Sequential Substitutions in a Nanobody against the Enamine Deaminase RidA

The target was the enamine deaminase RidA from Mesorhabditis, for which the sequence used may represent one domain: MKRVINSSKVPSISAPLSQAIQAGDFIFVSGQVGRESNGDLGKTVERQVELALRHIESILHEVGATMENVVKVSVWLADIKSAPSMNLIYKKFFSNNPPARAAYQVAKLPMDACVEIEAIAHLPKKSKL

The starting nanobody, numbered sequentially along the chain, was: QVQLVESGGGLAKPGGSLRLSCVATGTVGKMIYMGWYRQAPGKDRELVAEISGARYAVYADSVKGRFTISRDDAKNAVYLQMSDLKSEDTAVYYCNIEVYYSSRGFGYLDDYWGQGTRVTVSS

The predicted pose of the binder on its target:
């Protein structure tokens, strides 16, 4: 059974998607572009990375997961030359035992964003007696 | 430690109604998922209904339109309103609550189960 996750702290979108889905012990977080609370894109790639990762964090917090629960991240860049700038911000969110990651350039992102980030998290249940 | 107190089970006639209640006591953290499961004799335990946060409830196909789940976070409670009861609804009903906790910044859900309350629907 799919469990729908939604955070009111993340700007809404009218596309046919859920912000995240939990299935079993795993959470699949939809790709996040870095939008300010008013819906506008952050003005720099660094700001967009920060916002996208904070959106992921807010979504995970709705069900008691944290960024430490993230096991896989995909980073989609409009320009791969932005990867060092992305990494500078990214490492603030994933400093200990960072998740598996892919990062690559794409032809175009929604809203002409510089970056889009998706994540998979593992939210285990405590062992029973 | 969380303890669940269930009530509201019993005997009903076909077409009748019952309301199950489950109240969590003790040091209760943030309850993320709250739900009701049932087990009929000789069957596996199955989900009846679950509610996550205030916004999303899901139901087994067999009870959709007849049962309503709700939660009251101020009272640490989950409810199952059962209407239009049928003989196939006869089972032991279990309350389940998944509670958030963290260890060293890593999140976990912990499972708590009620003792079960019997619902019997007979003509």
């Amino acid at each position: 059974m799919k469990r729908v996750i939604n955070s009111s702290k993340v700007p809404s979108i009218s596309a046919p998607l859920s912000q995240a889905i939990q299935a079993g012990d795993f959470i699949f977080v939809s790709g996040q572009v870095g939008r300010e609370s008013n819906g506008d894109l952050g003005k720099t790639v660094e700001r967009q990375v920060e916002l996208a990762l904070r959106h992921i964090e807010s979504i995970l917090h709705e069900v008691g997961a944290t960024m430490e629960n993230v096991v896989k991240v995909s980073v989609w860049l409009a320009d791969i030359k932005s990867a060092p700038s992305m990494n500078l911000i990214y490492k603030k969110f994933f400093s200990n035992n960072p998740p598996a990651r892919a990062a690559y350039q794409v032809a175009k992102l929604p809203m002409d964003a510089c970056v889009e980030i998706e994540a998979i998290a593992h939210l285990p249940k405590k062992s029973k007696l | 430690q969380v303890q669940l107190v269930e009530s509201g089970g019993g005997l009903a006639k076909p077409g009748g109604s019952l309301r199950l209640s489950c109240v969590a006591t003790g040091t209760v953290g943030k309850m993320i998922y709250m739900g009701w499961y049932r087990q009929a004799p000789g069957k596996d335990r199955e989900l009846v209904a679950e509610i996550s946060g205030a916004r999303y409830a899901v139901y087994a196909d067999s009870v959709k339109g007849r049962f309503t789940i709700s939660r009251d976070d101020a009272k640490n409670a989950v409810y199952l309103q059962m209407s239009d009861l049928k003989s196939e609804d006869t089972a032991v009903y279990y309350c389940n609550i998944e509670v958030y906790y963290s260890s060293r910044g890593f999140g976990y859900l912990d499972d708590y189960w009620g003792q079960g309350t019997r619902v019997t629907v007979s003509s």

No binding experiment was performed; the structures and every effect on binding described here were computed by models.

1. The first mutant carried arginine in place of Leu109, in CDR3 of the nanobody. The substitution is predicted to be helpful, and the mutant became the reference. Leu109 had packed on the target's Leu123, while its backbone hydrogen-bonded with the backbone of Pro124 and Lys126. Arg109 kept all of this and added a salt bridge with the target's Asp25, side-chain hydrogen bonds to the backbone of Gly24 and Leu123, and packing on Asp25 and Lys125. The likely reason is that a long, positively charged side chain could pair with Asp25, which leucine could not. There was a cost, since Arg109 also lay close to two like charges, Arg3 and Lys125 of the target. Elsewhere, Tyr100 gained packing on Val63, whereas Val58 and Asp110 lost their packing on Met1 and Lys126.

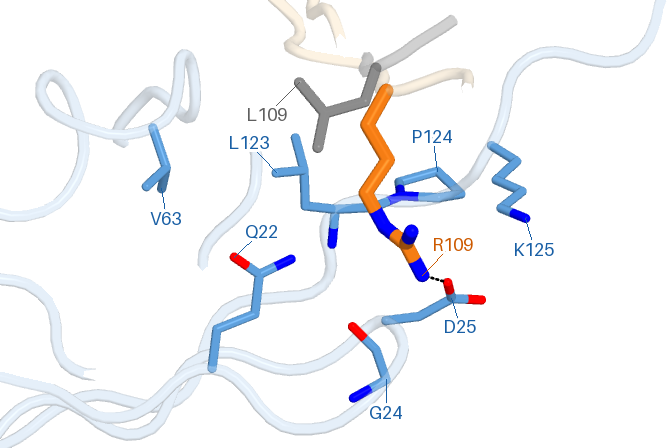
Arginine (orange) in place of Leu109 (gray), with target residues including Asp25, Leu123 and Lys125 in blue. Dashes in these pictures mark polar contacts in a single prediction; the description keeps to bonds found in a majority of the models.

2. Next, tyrosine was introduced in place of Phe106, also in CDR3. Computed binding was essentially unchanged, and the reference was retained with Phe106. The phenylalanine packed on Glu68, Asn69 and Pro124 of the target. Tyr106 preserved that packing, and its side chain also hydrogen-bonded to both the side chain and the backbone of His122. The two residues differ only by a hydroxyl group, so the aromatic ring they share probably supplied most of what this position offered. The added polar contacts brought no predicted gain.

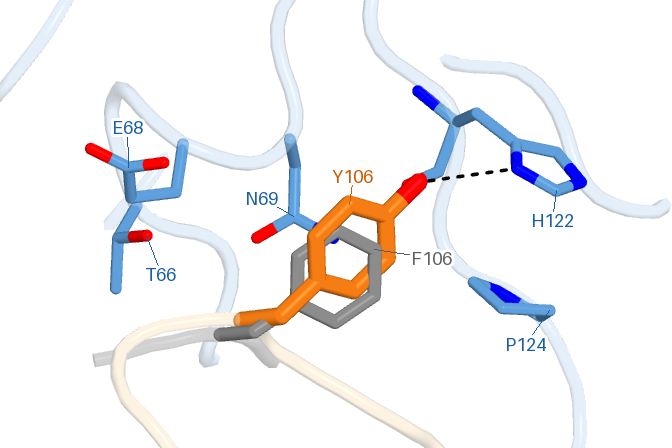
Tyrosine in place of Phe106, shown with target residues including Glu68, Asn69, His122 and Pro124.

3. In the third mutant, methionine took the place of Arg109. This mutant is expected to be a weaker binder than the reference, which therefore kept its arginine. Met109 still packed on the target's Leu123 and Lys125, and the backbone hydrogen bonds with Pro124 and Lys126 survived. What disappeared was the salt bridge with Asp25, together with the side-chain hydrogen bonds to the backbone of Gly24 and Leu123. Methionine also removed the like-charge proximity to Arg3 and Lys125, yet this relief did not compensate. The inference is that an uncharged side chain, even a long one, could not replace the charge pairing with Asp25.

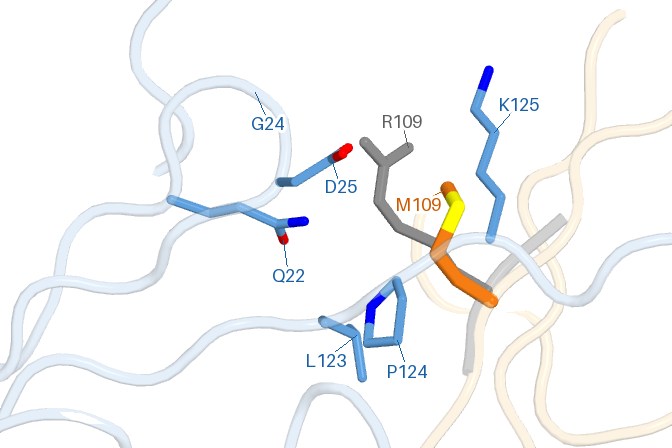
Methionine in place of Arg109, shown with target residues including Gly24, Asp25, Leu123 and Lys125.

4. Two substitutions were then combined: threonine in place of Ala54, in CDR2, and tyrosine in place of Phe106. Together they are predicted to be harmless, with no improvement over the reference, which stayed as it was. Neither Ala54 nor Thr54 made a lasting contact with the target. Tyr106 again packed on Glu68, Asn69 and Pro124 and hydrogen-bonded to the side chain and backbone of His122. The result agreed with that of the tyrosine alone, which had also left the prediction level.

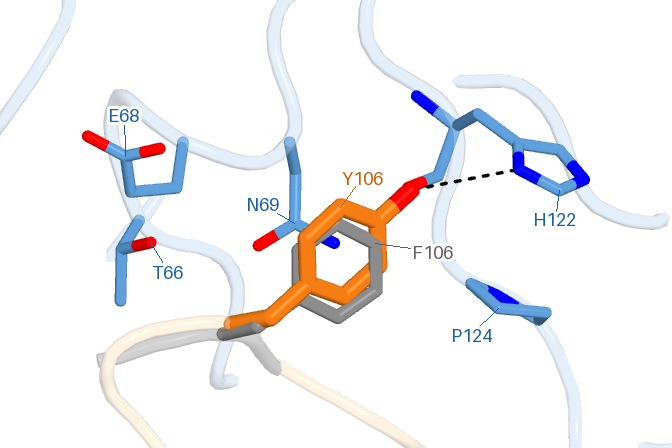
Tyrosine in place of Phe106 in the double mutant, shown with target residues including Glu68, Asn69, His122 and Pro124.

5. Threonine in place of Ala54 was also examined by itself. By the score, the mutant was neither superior nor inferior to the reference, and alanine was kept. Neither residue held a steady contact with the target, so a small polar side chain probably had little to act on here. The substitution added some size and a hydroxyl group without a detectable penalty.

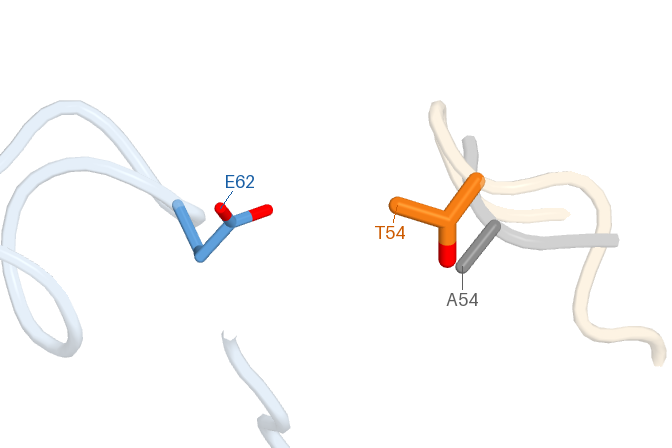
Threonine in place of Ala54, shown with the target residue Glu62.

6. The same Thr54 was next paired with threonine in place of Ala57, a second CDR2 position. Computed binding again stayed level, and neither substitution was carried forward. No steady target contact was seen at either position, before or after the change. Two side-chain hydrogen bonds did appear in CDR3, from Ser102 to the backbone of Gly64 and from Asp110 to the backbone of Lys126. They had no visible effect on the prediction, and the contacts do not show why.

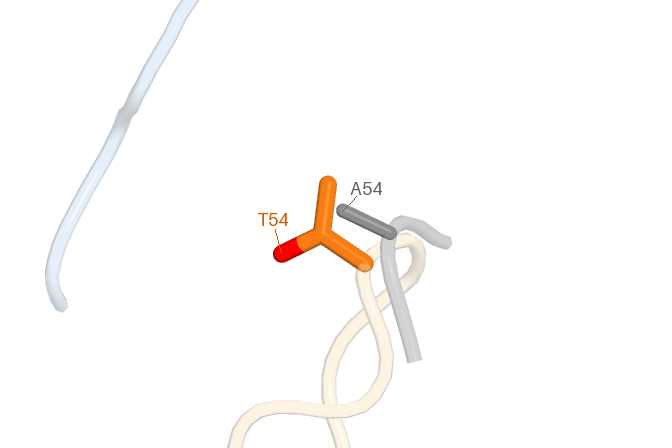
Threonine in place of Ala54 in the double mutant, with no target residue close enough to be drawn.

7. The seventh mutant had isoleucine in place of Glu50, in CDR2, and serine in place of Asp111, in CDR3. The pair is predicted to destabilize the complex strongly, and the reference was left unchanged. Glu50 had formed a salt bridge with the target's Arg3 and packed on Met1, while Asp111 had formed a salt bridge with Lys125. Both replacements are uncharged, so neither could maintain its ionic contact with a basic residue of the target. This loss is a plausible cause, but the model gave no reliable placement for the mutant, so its new contacts cannot be described. Nor can the harm be divided between the two positions.

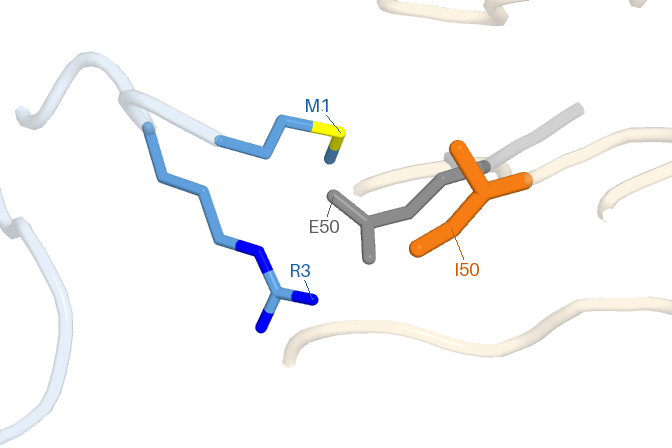
Isoleucine in place of Glu50, shown with the target residues Met1 and Arg3.

8. Four substitutions were made together: valine in place of Ile32 (CDR1), serine in place of Gly53 (CDR2), valine in place of Tyr100 and tyrosine in place of Phe106 (both CDR3). This mutant is expected to be a stronger binder than the reference, and it took over that role with all four changes. Val32 kept the packing of Ile32 on the target's Val63. The side chain of Ser53 hydrogen-bonded to the backbone of Glu62, where Gly53 had made no steady contact. Val100 packed on Val63 and Gly64, as Tyr100 had, and also reached Leu123. Tyr106 once more added its hydrogen bonds to His122. Lys30, itself unchanged, gained side-chain hydrogen bonds to the backbone of His61 and Glu62, while Leu47 lost its packing on Met1. Tyr106 had been neutral by itself in an earlier reference, but the shares of the other three were not separated.

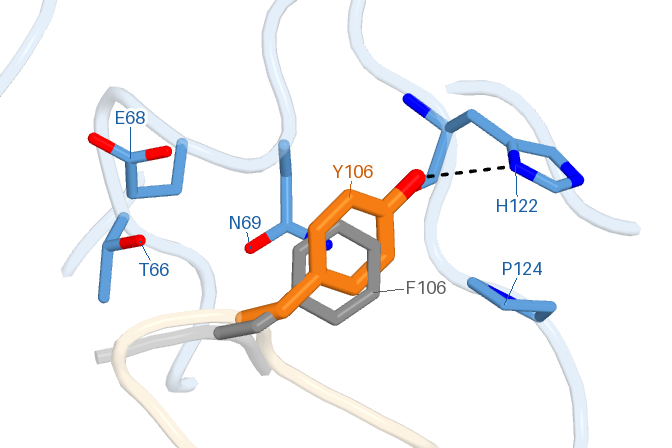
Tyrosine in place of Phe106 in the quadruple mutant, shown with target residues including Glu68, Asn69, His122 and Pro124.

9. Isoleucine in place of Val58 (CDR2) was combined with leucine in place of Tyr106. The outcome was about equal to the reference, which kept Val58 and Tyr106. Ile58 packed on the target's Met1, a contact that Val58 lacked in this reference. Leu106 still packed on Glu68 and Asn69 but lost Pro124 and both hydrogen bonds to His122. Arg109 gained packing on Asp25. A small gain at position 58 may have offset a small loss at position 106, although the pair does not establish this.

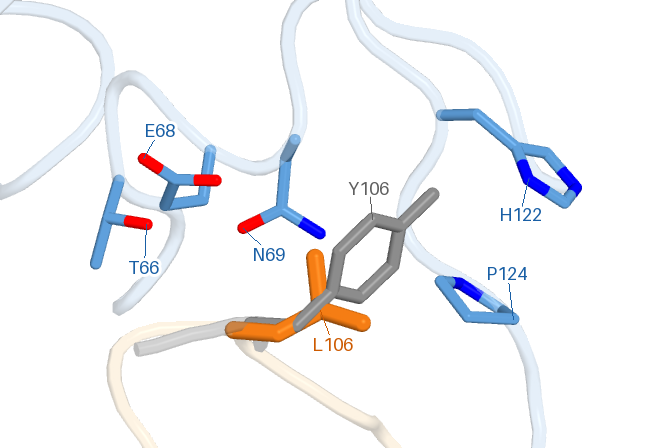
Leucine in place of Tyr106, shown with target residues including Glu68, Asn69, His122 and Pro124.

10. Another pair placed phenylalanine at Tyr106 and proline at Arg109. It is predicted to be severely harmful, and the reference remained in place. Phenylalanine at position 106 had been equivalent to tyrosine in an earlier reference, which directs suspicion towards the proline, though this pair does not isolate it. Arg109 had formed the salt bridge with Asp25, and its backbone had hydrogen-bonded with that of Pro124 and Lys126. Proline has no charge and a rigid backbone, so it was probably a poor substitute in both respects. No dependable pose was obtained, and the contacts of the mutant remain unknown.

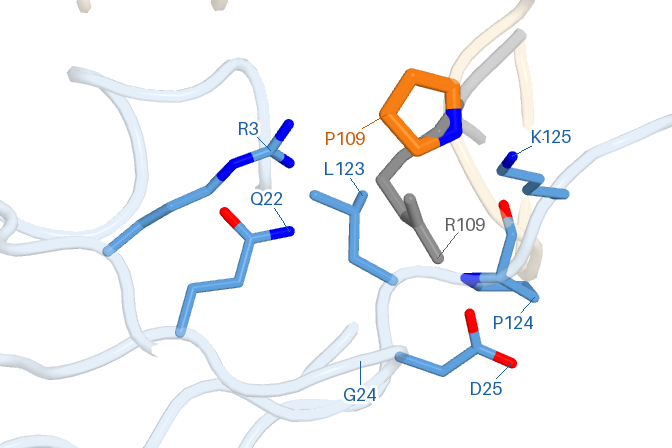
Proline in place of Arg109, laid onto the pose of the earlier design and shown with target residues including Asp25, Leu123, Pro124 and Lys125.

11. Leucine was then returned to position 109 in place of the arginine. Computed binding went down, and Arg109 was kept. Leu109 packed on the target's Leu123 and Lys125 and retained the backbone hydrogen bonds with Pro124 and Lys126, but the salt bridge with Asp25 and the side-chain hydrogen bond to the backbone of Leu123 were gone. Leu47 regained packing on Met1 and Asp110 on Lys126, without making up the deficit. As with methionine, the missing positive charge is the likeliest explanation.

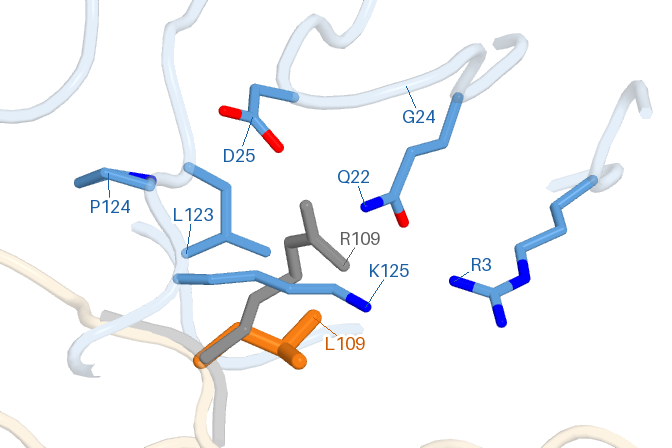
Leucine in place of Arg109, shown with target residues including Asp25, Leu123, Pro124 and Lys125.

12. Tyrosine in place of Gly107, in CDR3, was the next substitution. The mutant was far inferior to the reference by the score, and the glycine stayed. Position 107 kept its backbone hydrogen bond to the target's Asn69, and the new ring packed on Thr66. Around it, however, Gly105 lost its backbone hydrogen bond to Thr66, Lys30 its hydrogen bond to the backbone of Glu62, and Val100 its packing on Val63. Tyr33 gained packing on Val63. A bulky side chain where there had been none may have disturbed its surroundings, but the listed contacts do not fully account for so large a fall.

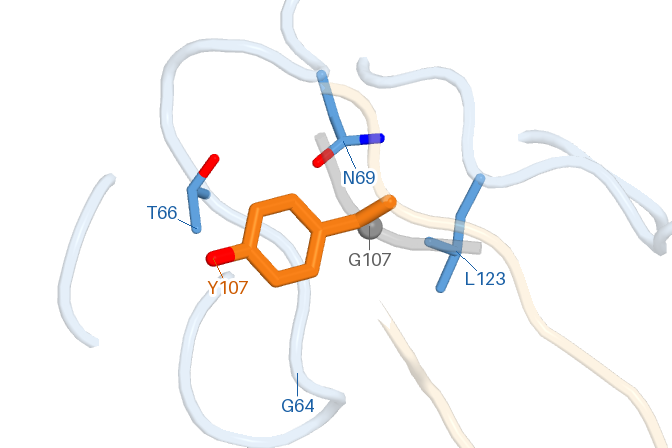
Tyrosine in place of Gly107, shown with the target residues Gly64, Thr66, Asn69 and Leu123.

13. At position 30, in CDR1, arginine was substituted for Lys30. The exchange is predicted to be harmless, and lysine was retained. Both side chains hydrogen-bonded to the backbone of the target's His61 and Glu62. Lysine and arginine are both long and positively charged, which probably explains why either would serve. Tyr33 gained packing on Val63 and Leu47 on Met1, with no clear benefit.

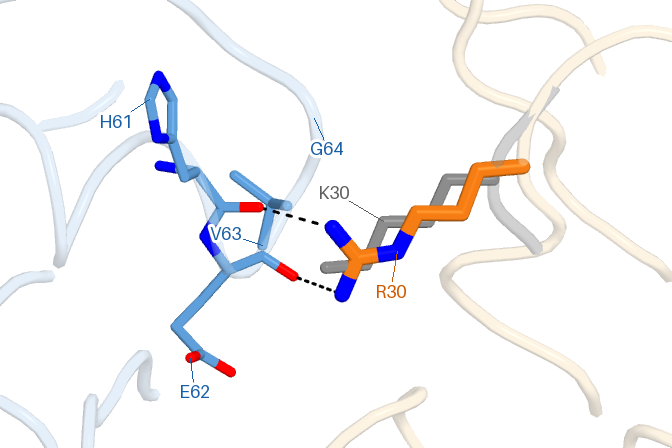
Arginine in place of Lys30, shown with the target residues His61, Glu62, Val63 and Gly64.

14. Proline in place of Asp110, in CDR3, came next. It left the predicted binding much as it was, and the reference kept its aspartate. Asp110 had only a marginal contact with the target's Ser127, and Pro110 had an equally marginal one with Lys125, so little was at stake at the position itself. Other contacts shifted in both directions. Leu47 packed on Met1, Tyr106 on Lys128 and Tyr108 on Ser127, while Val100 lost Val63, Tyr106 lost its hydrogen bond to the backbone of His122, and Arg109 lost its backbone pairing with Lys126.

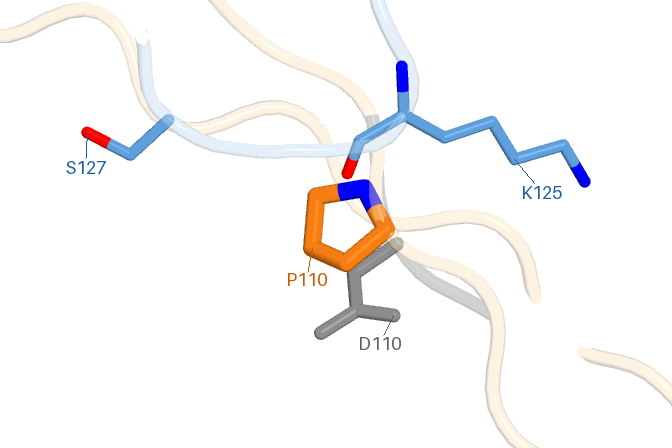
Proline in place of Asp110, shown with the target residues Lys125 and Ser127.

15. The fifteenth mutant combined threonine in place of Lys30 with methionine in place of Glu50. It is predicted to be harmful, and neither change was adopted. Thr30 made no steady contact, so the hydrogen bonds to the backbone of His61 and Glu62 were lost. Met50 had only a slight contact with Arg3, where Glu50 had formed a salt bridge. Packing of Tyr33 on Val63 and of Leu47 on Met1 was gained, while that of Val100 on Val63 was lost. The loss of polar and ionic contacts fits the decline, but the two substitutions cannot be ranked against each other.

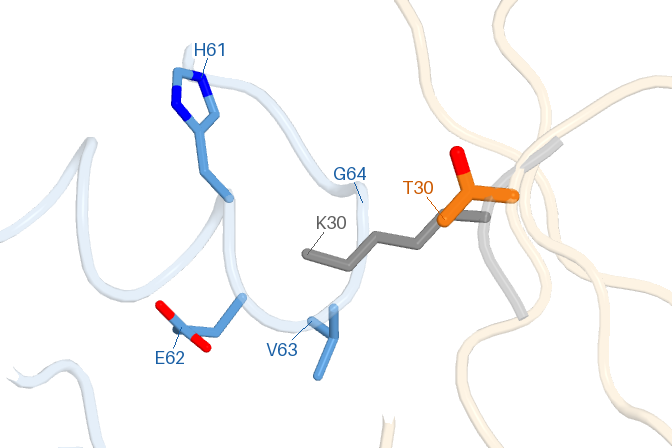
Threonine in place of Lys30, shown with the target residues His61, Glu62, Val63 and Gly64.

16. Leucine in place of Met31, in CDR1, was joined with threonine in place of Ala54. The pair is predicted to stabilize the complex, and the mutant became the new reference. The contacts offer no clear reason. Neither Met31 nor Leu31 held a steady contact with the target, and position 54 touched Asn6 and Glu62 only marginally with either residue. Leu47 gained packing on Met1, but Lys30 lost its hydrogen bonds to the backbone of His61 and Glu62. Thr54 alone had been neutral in an earlier reference, which does not prove that Leu31 was responsible here.

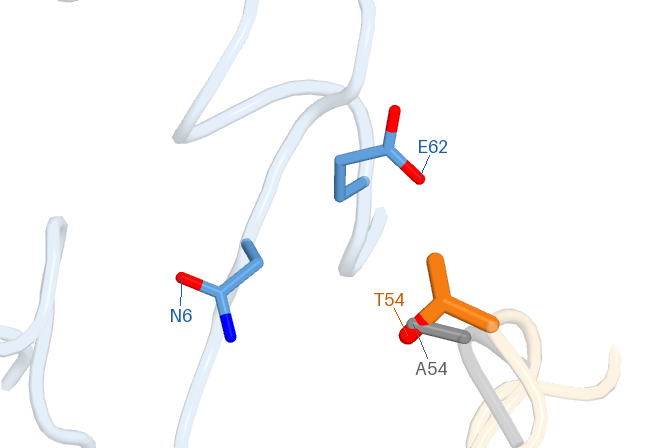
Threonine in place of Ala54 in the double mutant, shown with the target residues Asn6 and Glu62.

This last mutant was the best design overall and is predicted to be a far stronger binder than the starting nanobody. It differed from the start by Leu31, Val32, Ser53, Thr54, Val100, Tyr106 and Arg109, and its sequence was: QVQLVESGGGLAKPGGSLRLSCVATGTVGKLVYMGWYRQAPGKDRELVAEISSTRYAVYADSVKGRFTISRDDAKNAVYLQMSDLKSEDTAVYYCNIEVVYSSRGYGYRDDYWGQGTRVTVSS

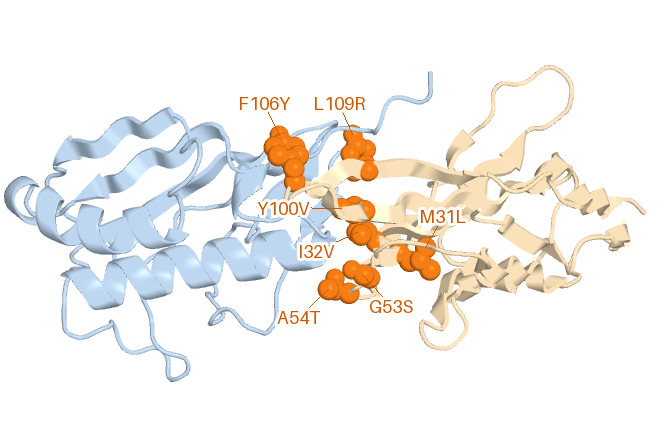
The whole final complex, with the target in pale blue, the nanobody in pale orange and the side chains that differ from the start as orange spheres.

For this target, the predictions favored a binder that matched charges. The clearest case was position 109, where arginine, facing Asp25, was superior to leucine and methionine, and where proline was part of a severely harmful pair. Acidic side chains suited the basic residues of the target: Glu50 faced Arg3 and Asp111 faced Lys125. Both pairs of substitutions that removed Glu50 were harmful, though its own share was never isolated, and Asp111 was changed only once, alongside Glu50. Glu98 also formed a salt bridge with Arg3 but was not tested.

Position 106 favored a side chain able to pack on Glu68 and Asn69. Phenylalanine and tyrosine were equivalent, and leucine was tolerated when paired with Ile58. Position 107 was best left as glycine. Position 30 accepted either lysine or arginine, whereas its loss to threonine was tested only together with the loss of Glu50. Valine at positions 32 and 100, packing on Val63, and serine at position 53 belonged to a helpful group, without proof of what each contributed. Position 110 tolerated proline, and position 54 tolerated threonine. The predictions therefore advise against uncharged residues at position 109 and bulk at position 107, and, more tentatively, against removing the acids at positions 50 and 111.